Q: The target is a surface-adhesin protein E-like domain-containing protein from Enterobacterales, and the binder is a 91-residue minibinder.
Target sequence: MKKLIWLALLMLAGCTGISKPQPQAPAQAPAGLIKILADDRVTSYVDFRVISTYQGNSHLRRFYFINNYAEQTLIIKKPPVYVSSSRAIDVINCDKNQRAVMGRTLFSKPFAEGDLIHAELDVGQWETFPKDSLFGIIAETMCSIPVEKLKPEPAKENRKPLLD
Starting binder: MEELIRRIEEVEKEIEEAGEENEELEREAKILYLLLLAEIVDDMSSNPSDKAPEVLKRIISYFEKNWDDGNDEEKEKFLNRLRKLLEKVKQ

Predicted complex (target, then binder):
């Protein structure tokens, strides 16, 4: 019955250092994020909080698509920074049933939070998607929103990425 | 997808031509592979590319060789998750 005392003594050899964030399931997604894909590897969300037109076009819907990684990847060594999520700028053409991704940003915390690590703000190709897919159902919902009920198109990101 | 692959090939060529470790080029390659993975995952909910299995195999191979936090348990968890994703993409 005395072996627990010895284990407690071993816990005193601590060093204050930066610990790697554990890939833990977050408590809950922020309100307005709709889960699209979930398995033990990646959890994907569509962000309904900021649906807008794209560049003033009433037939286009712009929104965020967010991926949380179950495992974090080290990207900066000193101090250590890990990638925990990505955020894509998705655009739907409601007239043609097409989507394009206009950019992706990497973040240090889940749900596109924390440090902005890297941003790609460019070029997508228009691709048709199945209307009976999960994305197709969500896209139809977004296309049914009257333009006057949409949010303003988000301003261009002004934060400087940690890389670049 | 094809654009990211082209950019990856350019960076990997620069890494080879440098002849020595270049932390900035290696970081750039890792960023591009993470972005490529995000694109594959994004496409699974809409219209998966018929090239996605080939590309995912490339991503797996990259991280098998380029895992630098020294934690083999985390590396194997990451790779096993990608291999399971590869099986779903093939279906």
């Amino acid at each position: 019955m005395k072996k627990l005392i010895w284990l407690a003594l071993l816990m005193l050899a601590g060093c204050t250092g930066i610990s790697k964030p554990q890939p833990q399931a977050p408590a809950q997604a922020p309100a307005g994020l709709i889960k699209i894909l979930a398995d033990d590897r990646v959890t994907s969300y569509v962000d309904f909080r900021v649906i807008s037109t794209y560049q003033g076009n009433s037939h286009l819907r712009r929104f965020y698509f967010i991926n949380n990684y179950a495992e974090q990847t080290l990207i900066i060594k000193k101090p250590p920074v890990y990638v925990s999520s990505s955020r894509a700028i998705d655009v739907i053409n409601c007239d043609k049933n097409q989507r394009a991704v206009m950019g992706r940003t990497l973040f240090s915390k889940p749900f596109a939070e924390g440090d902005l690590i890297h941003a790609e703000l460019d070029v997508g190709q228009w691709e048709t998607f199945p209307k009976d897919s999960l994305f197709g159902i969500i896209a139809e919902t977004m296309c049914s929103i009257p333009v006057e009920k949409l949010k303003p198109e988000p301003a261009k990101e002004n934060r400087k990425p940690l890389l670049d | 997808m094809e654009e990211l692959i082209r950019r990856i090939e350019e960076v990997e060529k620069e890494i080879e031509e440098a002849g020595e470790e270049n932390e900035e080029l290696e970081r750039e390659a890792k960023i591009l592979y993470l972005l490529l993975l995000a694109e594959i995952v994004d496409d699974m909910s809409s219209n998966p590319s018929d090239k996605a299995p080939e590309v995912l195999k490339r991503i797996i191979s990259y991280f098998e060789k380029n895992w630098d936090d020294g934690n083999d348990e985390e590396k194997e968890k990451f790779l096993n998750r990608l291999r399971k994703l590869l099986e779903k993409v093939k279906q």
Every pose and every binding verdict here is computed from modelled interfaces, not measured. The first round is D68E. Asp68 sits in a binder loop, against the target's Lys77. What does the longer acid do?

A: The substitution is expected to reduce affinity, so the starting design stays. The model doesn't settle on a reliable pose for Glu68, so there are no new contacts to read. The negative charge is kept and only the length changes; the contacts don't explain the drop.

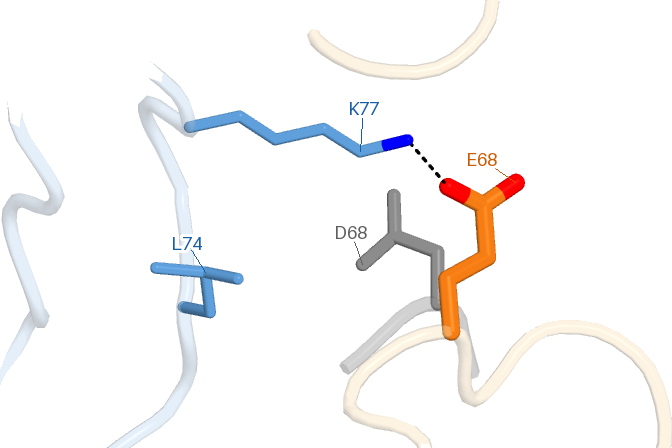
Close-up of D68E, with the old side chain in gray, the new one in orange, and target residues Leu74 and Lys77 in blue. In every panel, a dashed line is a polar contact in that particular model; the description keeps to bonds found in a majority of the models.

Q: Next is K84Q, again on the starting design. Lys84 lies on the binder's helix 4 and only grazes the target's Asp40. Does it matter that the charge goes?

A: Computed binding goes down, and the substitution is dropped. Again the pose is too uncertain to give contacts for Gln84. Losing a positive charge near an acidic target residue may contribute, but that is an inference from the old contact alone.

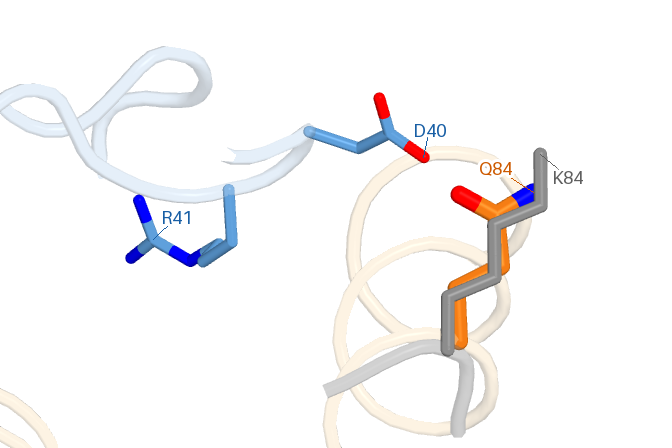
Close-up of K84Q, with target residues Asp40 and Arg41.

Q: Then P48K. Pro48 is in the loop after helix 2 and has no lasting contact with the target. What happens with a long, charged side chain there?

A: It is predicted to be very helpful, a large gain, and P48K is carried forward. Lys48 lightly meets the target's Asp132 and Ser133, and the binder settles into a different pose. Leu34 gains a backbone hydrogen bond to target Tyr69, while Asp43 loses its salt bridge with target Arg99. Positive Lys48 probably suits negative Asp132, though so light a contact can't account for the whole shift.

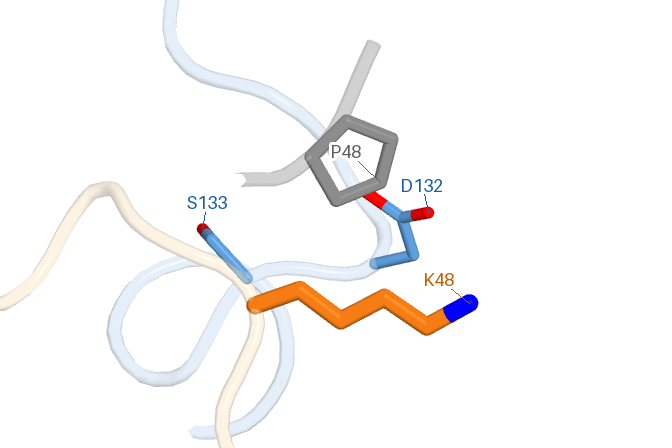
Close-up of P48K, the old binder laid onto the new pose, with target residues Asp132 and Ser133.

Q: On that design, the next round pairs E21Q/L85K. Glu21, in a loop, touches nothing steadily. Leu85, on helix 4, now rests against the target's Glu140. How does the pair fare?

A: It is predicted to be harmless, with no real change, so the best design so far stays as it is. Gln21 remains free of the target. Lys85 still lies along Glu140 and adds a salt bridge, as opposite charges allow. Elsewhere, Leu34 loses its packing against target Leu106, which may offset the gain.

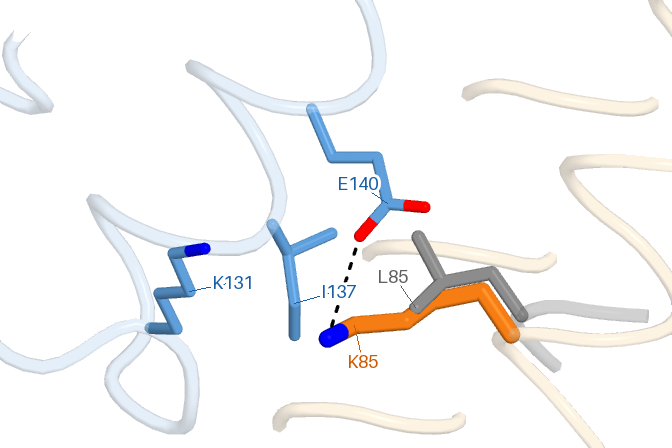
Close-up of L85K, with target residues Lys131, Ile137 and Glu140.

Q: R27V/Y33K changes two helix 2 residues. Arg27 lies over the target's Ile75 and Leu163, and Tyr33 brushes its Arg41. What do Val and Lys do there?

A: Computed binding falls sharply, and neither substitution is kept. Val27 and Lys33 both end up without a lasting target contact. The pose moves, and nearby Ile31 comes away from target Ile75. Val is much shorter than Arg, which may explain the lost contact at 27, but the round can't say which substitution does the damage.

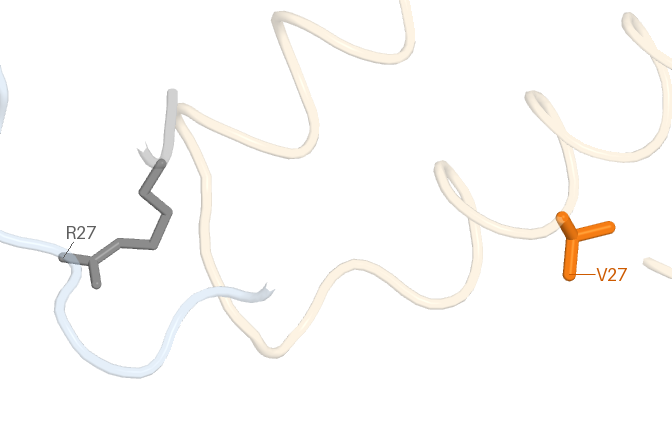
Close-up of R27V, the old binder laid onto the new pose, with no target residue near enough to be drawn.

Q: Also on helix 2 is A38D/S45A. Ala38 packs against the target's Arg104. Ser45 packs against Phe65, hydrogen-bonds to Arg99, and pairs backbone to backbone with Leu134 and Phe135, all on the target. What is the verdict?

A: The pair is expected to enhance affinity, a plain gain, and both substitutions are carried forward. Asp38 forms a salt bridge with target Arg104 and hydrogen bonds to Asn67, Tyr69 and Ser86. Ala45 keeps the backbone pairing and packs against Phe135, but gives up the bond to Arg99. An acid beside Arg104 is a likely source of the gain, yet this round alone doesn't separate the two.

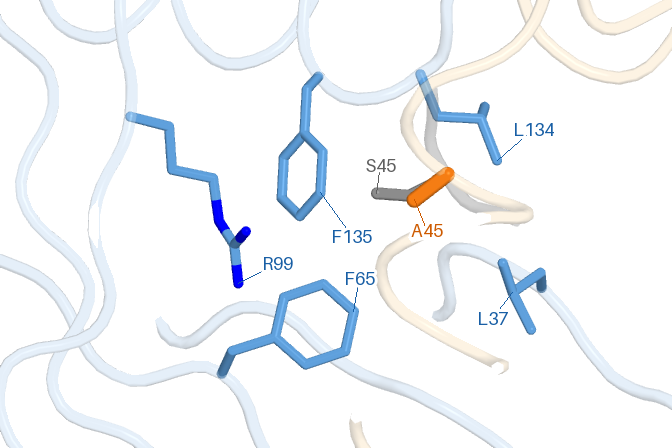
Close-up of S45A, with target residues Leu37, Phe65, Arg99, Leu134 and Phe135.

Q: With Asp38, Ala45 and Lys48 in place, N47K comes next. Asn47, in the loop, makes slight contact with the target's Ser133 and Leu134. Does a second lysine there change anything?

A: Computed binding stays level, so Asn47 remains. Lys47 makes the same slight contacts and no new salt bridge, which probably leaves its charge little to act on.

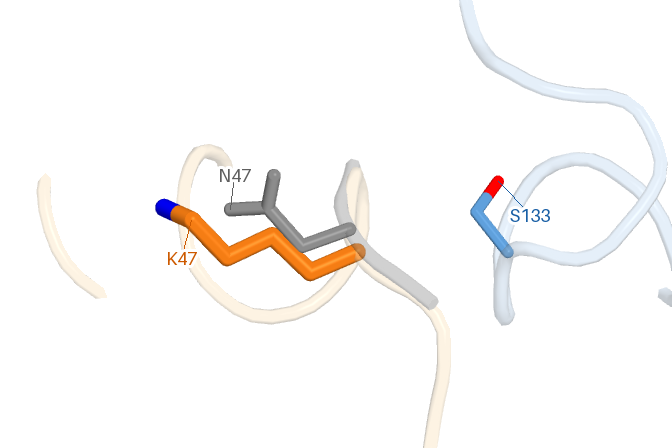
Close-up of N47K, with target residue Ser133.

Q: L85F puts an aromatic ring on helix 4, where Leu85 packs against the target's Ile137 and Glu140. Is the ring an advantage?

A: It is predicted to be neither helpful nor harmful, and Leu85 stays. Phe85 keeps both neighbors and reaches target Lys131 as well. Arg58, however, loses its packing against target Ile34, so the larger side chain may simply trade one contact for another.

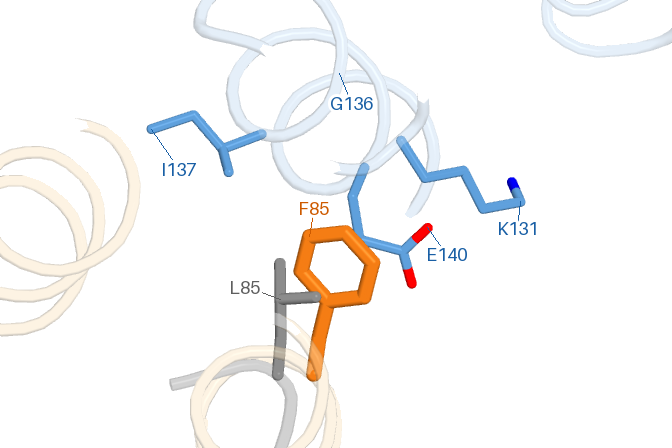
Close-up of L85F, with target residues Lys131, Gly136, Ile137 and Glu140.

Q: D38N goes back to position 38 on its own. Asp38 has the salt bridge with the target's Arg104 and the hydrogen bonds to Asn67, Tyr69 and Ser86. How much does its charge count?

A: The substitution is predicted to be harmful, so Asp38 stays. Asn38 keeps all three hydrogen bonds but loses both the salt bridge and the packing with Arg104. The pose also moves, and Lys48 no longer packs against target Asp132. Asn is nearly the same size but neutral, so the missing negative charge is the likely cause.

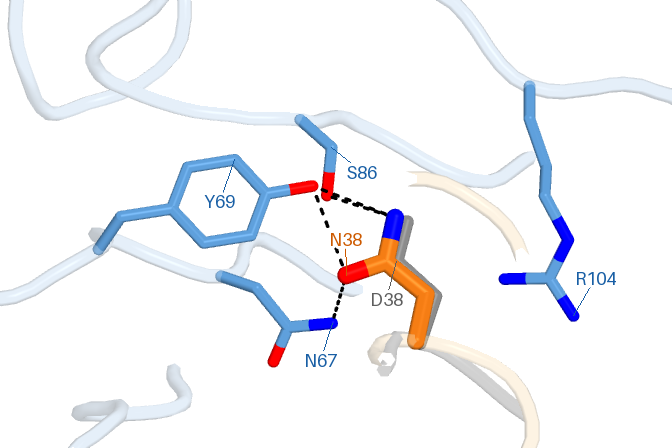
Close-up of D38N, with target residues Asn67, Tyr69, Ser86 and Arg104.

Q: R58I is on helix 3. Arg58 packs against the target's Ile34 and hydrogen-bonds to the backbone of Lys35, although its charge sits close to that lysine's. What if it becomes greasy?

A: Computed binding holds steady, and Arg58 is retained. Ile58 still packs against Ile34 but makes no hydrogen bond. Losing that bond may be balanced by removing a positive charge from beside Lys35.

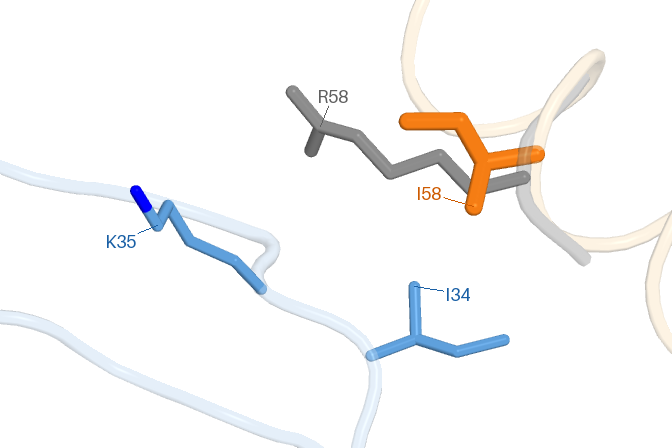
Close-up of R58I, with target residues Ile34 and Lys35.

Q: S46M/V89L enlarges two side chains. Ser46, near the end of helix 2, skims the target's Pro130, Ser133 and Phe135; Val89, on helix 4, skims Ile137. Does the extra bulk register?

A: Hardly: the pair is predicted to be harmless, and neither is adopted. Met46 packs against target Arg99, Glu127, Phe129 and Phe135, and Leu89 against Asp132. Larger side chains do touch more here, but the added contact brings no predicted gain.

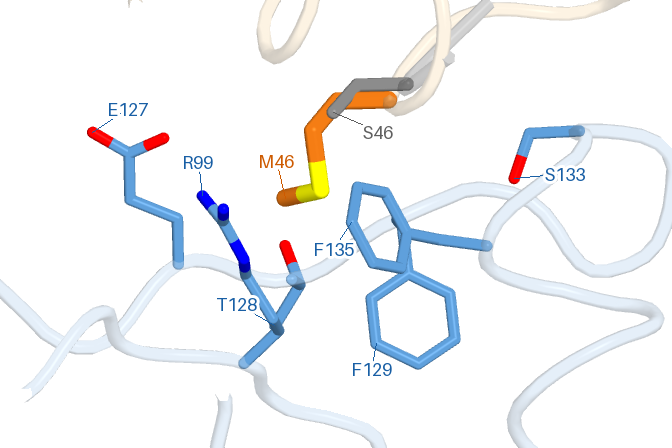
Close-up of S46M, with target residues Arg99, Glu127, Thr128, Phe129, Ser133 and Phe135.

Q: The next round is I59L/D69N. Ile59, on helix 3, packs against the target's Phe48 and Thr141. Asp69, in a loop, has a salt bridge with Lys149. What follows?

A: Affinity is expected to stay where it is, so both original residues remain. Leu59 keeps its neighbors and adds target Ile34. Asn69, being neutral, can't hold the salt bridge and only skims Lys149. That bridge may add little, or the other changes may cover for it.

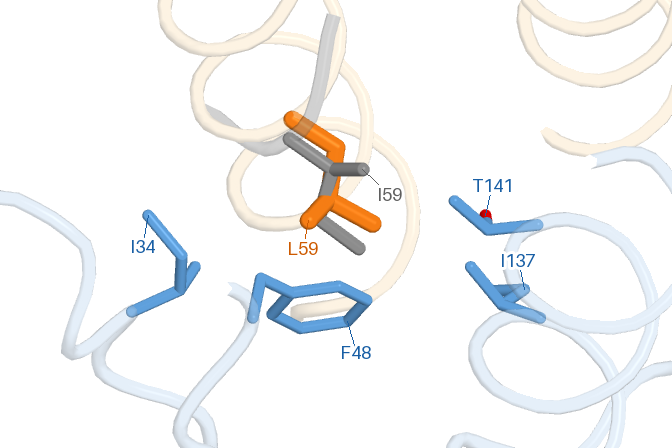
Close-up of I59L, with target residues Ile34, Phe48, Ile137 and Thr141.

Q: L82K puts a charge on helix 4, where Leu82 packs against the target's Thr141. Does it find a partner?

A: It does, yet computed binding is essentially unchanged and Leu82 stays. Lys82 forms a salt bridge with target Glu140 and a hydrogen bond to Ser144. Meanwhile Val55 loses its packing against Leu134 and Ile137, which may cancel the benefit.

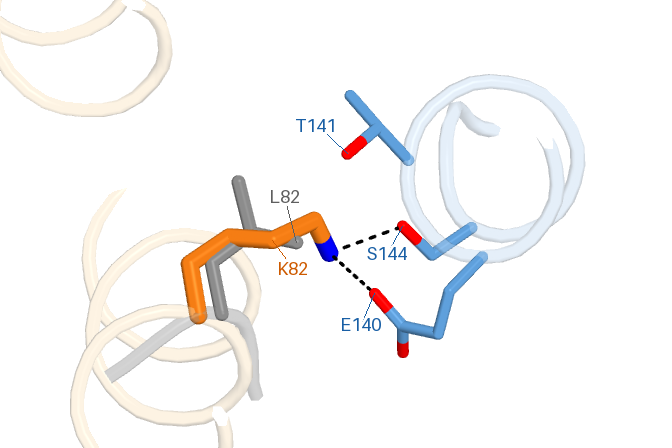
Close-up of L82K, with target residues Glu140, Thr141 and Ser144.

Q: K30W/E39S is on helix 2. Lys30 packs against the target's Thr73 and Ile75 and hydrogen-bonds to the backbone of Leu74. Glu39 just reaches Arg104. What do Trp and Ser bring?

A: The pair is predicted to be harmless, and the best design so far is unchanged. Trp30 keeps Thr73 and turns to target Ala13 and Pro21, without the hydrogen bond; Ser39 touches nothing steadily. The broad ring may make up in packing what it lacks in polar contact.

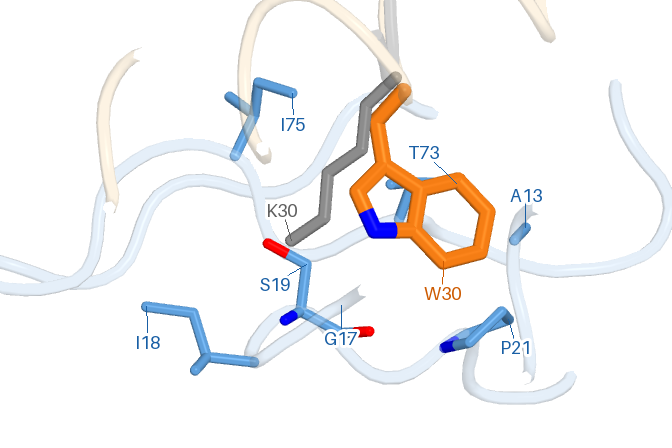
Close-up of K30W, with target residues Ala13, Gly17, Ile18, Ser19, Pro21, Thr73 and Ile75.

Q: S46T/R58K revisits two positions. Ser46 skims the target's Pro130, Ser133 and Phe135, while Arg58 packs against Ile34 and bonds to the backbone of Lys35. Are these milder swaps felt?

A: No clear change is predicted, and neither is kept. Thr46 packs against target Phe135. Lys58 stays against Ile34 but loses the hydrogen bond to Lys35. Both swaps are conservative, which fits the flat result.

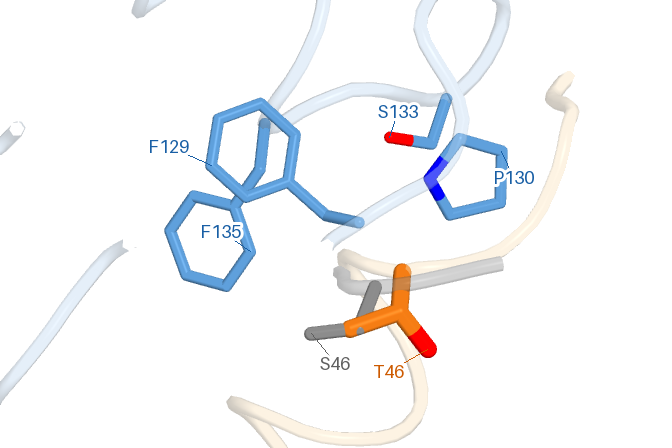
Close-up of S46T, with target residues Phe129, Pro130, Ser133 and Phe135.

Q: D38N returns, now as D38N/S49F. Asp38 still bridges to the target's Arg104, and Ser49, in the loop, packs against Leu134. Does the company of Phe49 alter the picture?

A: Computed binding goes down, and both substitutions are rejected. Asn38 keeps its hydrogen bonds and this time its packing against Arg104, but not the salt bridge. Phe49 has no lasting contact. The lost charge again looks a likely cause, though S49F may add to the harm.

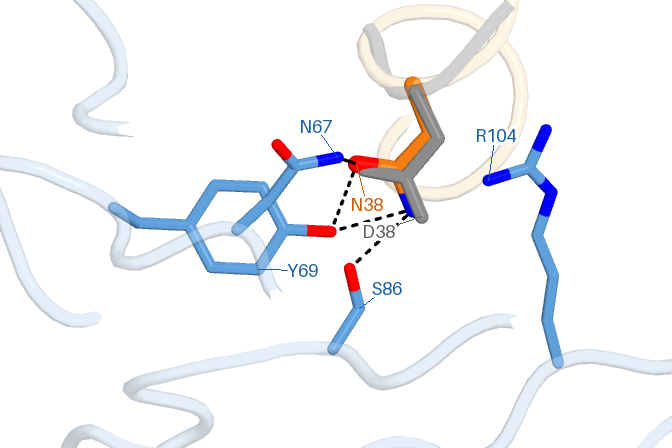
Close-up of D38N, made together with S49F, with target residues Asn67, Tyr69, Ser86 and Arg104.

Q: R27Q/L36I returns to position 27. Arg27 packs against the target's Ile75 and Leu163 and hydrogen-bonds to the backbone of Ile75; Leu36 faces no target residue steadily. Can Gln stand in?

A: Apparently so: the pair is predicted to be harmless, though not an improvement, so Arg27 and Leu36 stay. Gln27 keeps every one of those contacts, and Ile36 remains clear of the target. Gln is long and polar, which probably lets it do the same work without a charge.

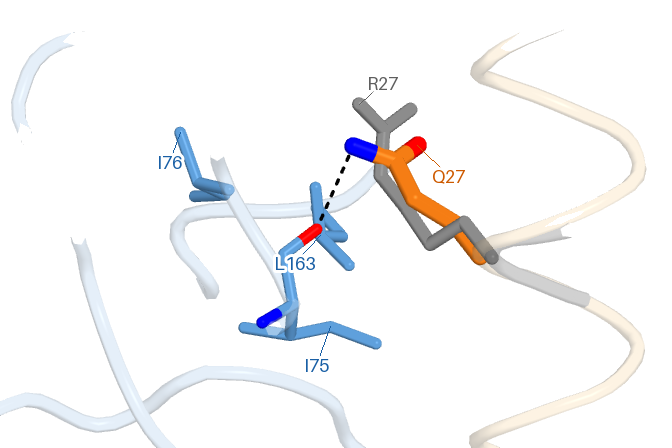
Close-up of R27Q, with target residues Ile75, Ile76 and Leu163.

Q: L37Y/Y62W alters two packed residues. Leu37, on helix 2, lies against the target's Val42 and Tyr69. Tyr62, on helix 3, lies against Gly32, Ile34 and Phe48. What is the effect?

A: Computed binding doesn't move appreciably, and neither is carried forward. Tyr37 keeps Val42, loses Tyr69, and gains Arg41 and a hydrogen bond to target Asp39. Trp62 keeps Gly32 and Phe48, swapping Ile34 for Ala31 and Arg49. Both remain large enough to pack, which may be why little changes.

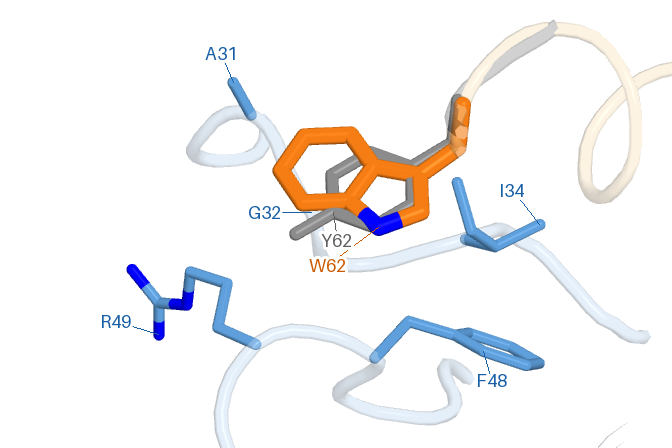
Close-up of Y62W, with target residues Ala31, Gly32, Ile34, Phe48 and Arg49.

Q: Which design is the best overall, then?

A: The one carrying P48K, A38D and S45A, with predicted binding far better than the start.
Final binder: MEELIRRIEEVEKEIEEAGEENEELEREAKILYLLLLDEIVDDMASNKSDKAPEVLKRIISYFEKNWDDGNDEEKEKFLNRLRKLLEKVKQ

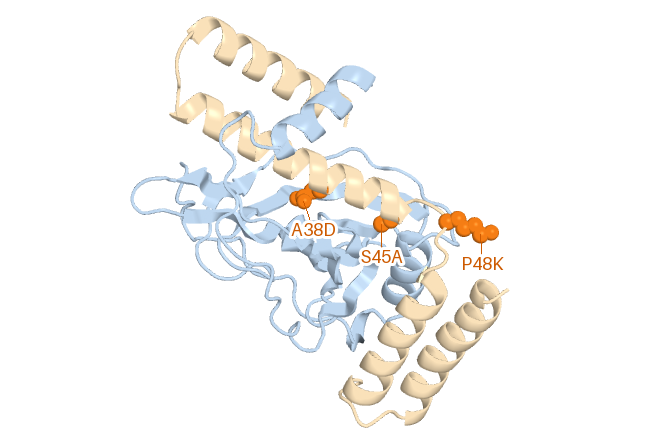
The whole final complex, target pale blue and binder pale orange, with the side chains that differ from the start as orange spheres.

Q: So what does this target want from a binder?

A: The predictions favor an acid at position 38, close to target Arg104 and within hydrogen-bonding reach of Asn67, Tyr69 and Ser86. Asn is predicted to be worse there both times, once alone, so avoid losing that charge. At 48 they favor Lys over Pro, near target Asp132. Ala45 arrives with Asp38, so its own value is unproven.

Position 27 seems to need length and polarity: Gln keeps Arg's contacts, while Val loses them in a round that is predicted to be very harmful, though Y33K shares the blame. Between these points, Leu34, Leu37, Val55, Ile59, Tyr62 and Phe63 cover the target's greasy surface, including Ile34, Phe48, Tyr69 and Ile137. Large side chains suit it, and the swaps tried at 37, 59 and 62 are predicted to be tolerated.

Positions 46, 47, 58, 82 and 85 also look forgiving. New salt bridges to Glu140 from 82 or 85 bring no predicted gain, so an extra contact isn't a benefit in itself. D68E and K84Q are predicted to be harmful, but only in the starting pose, so caution there is provisional.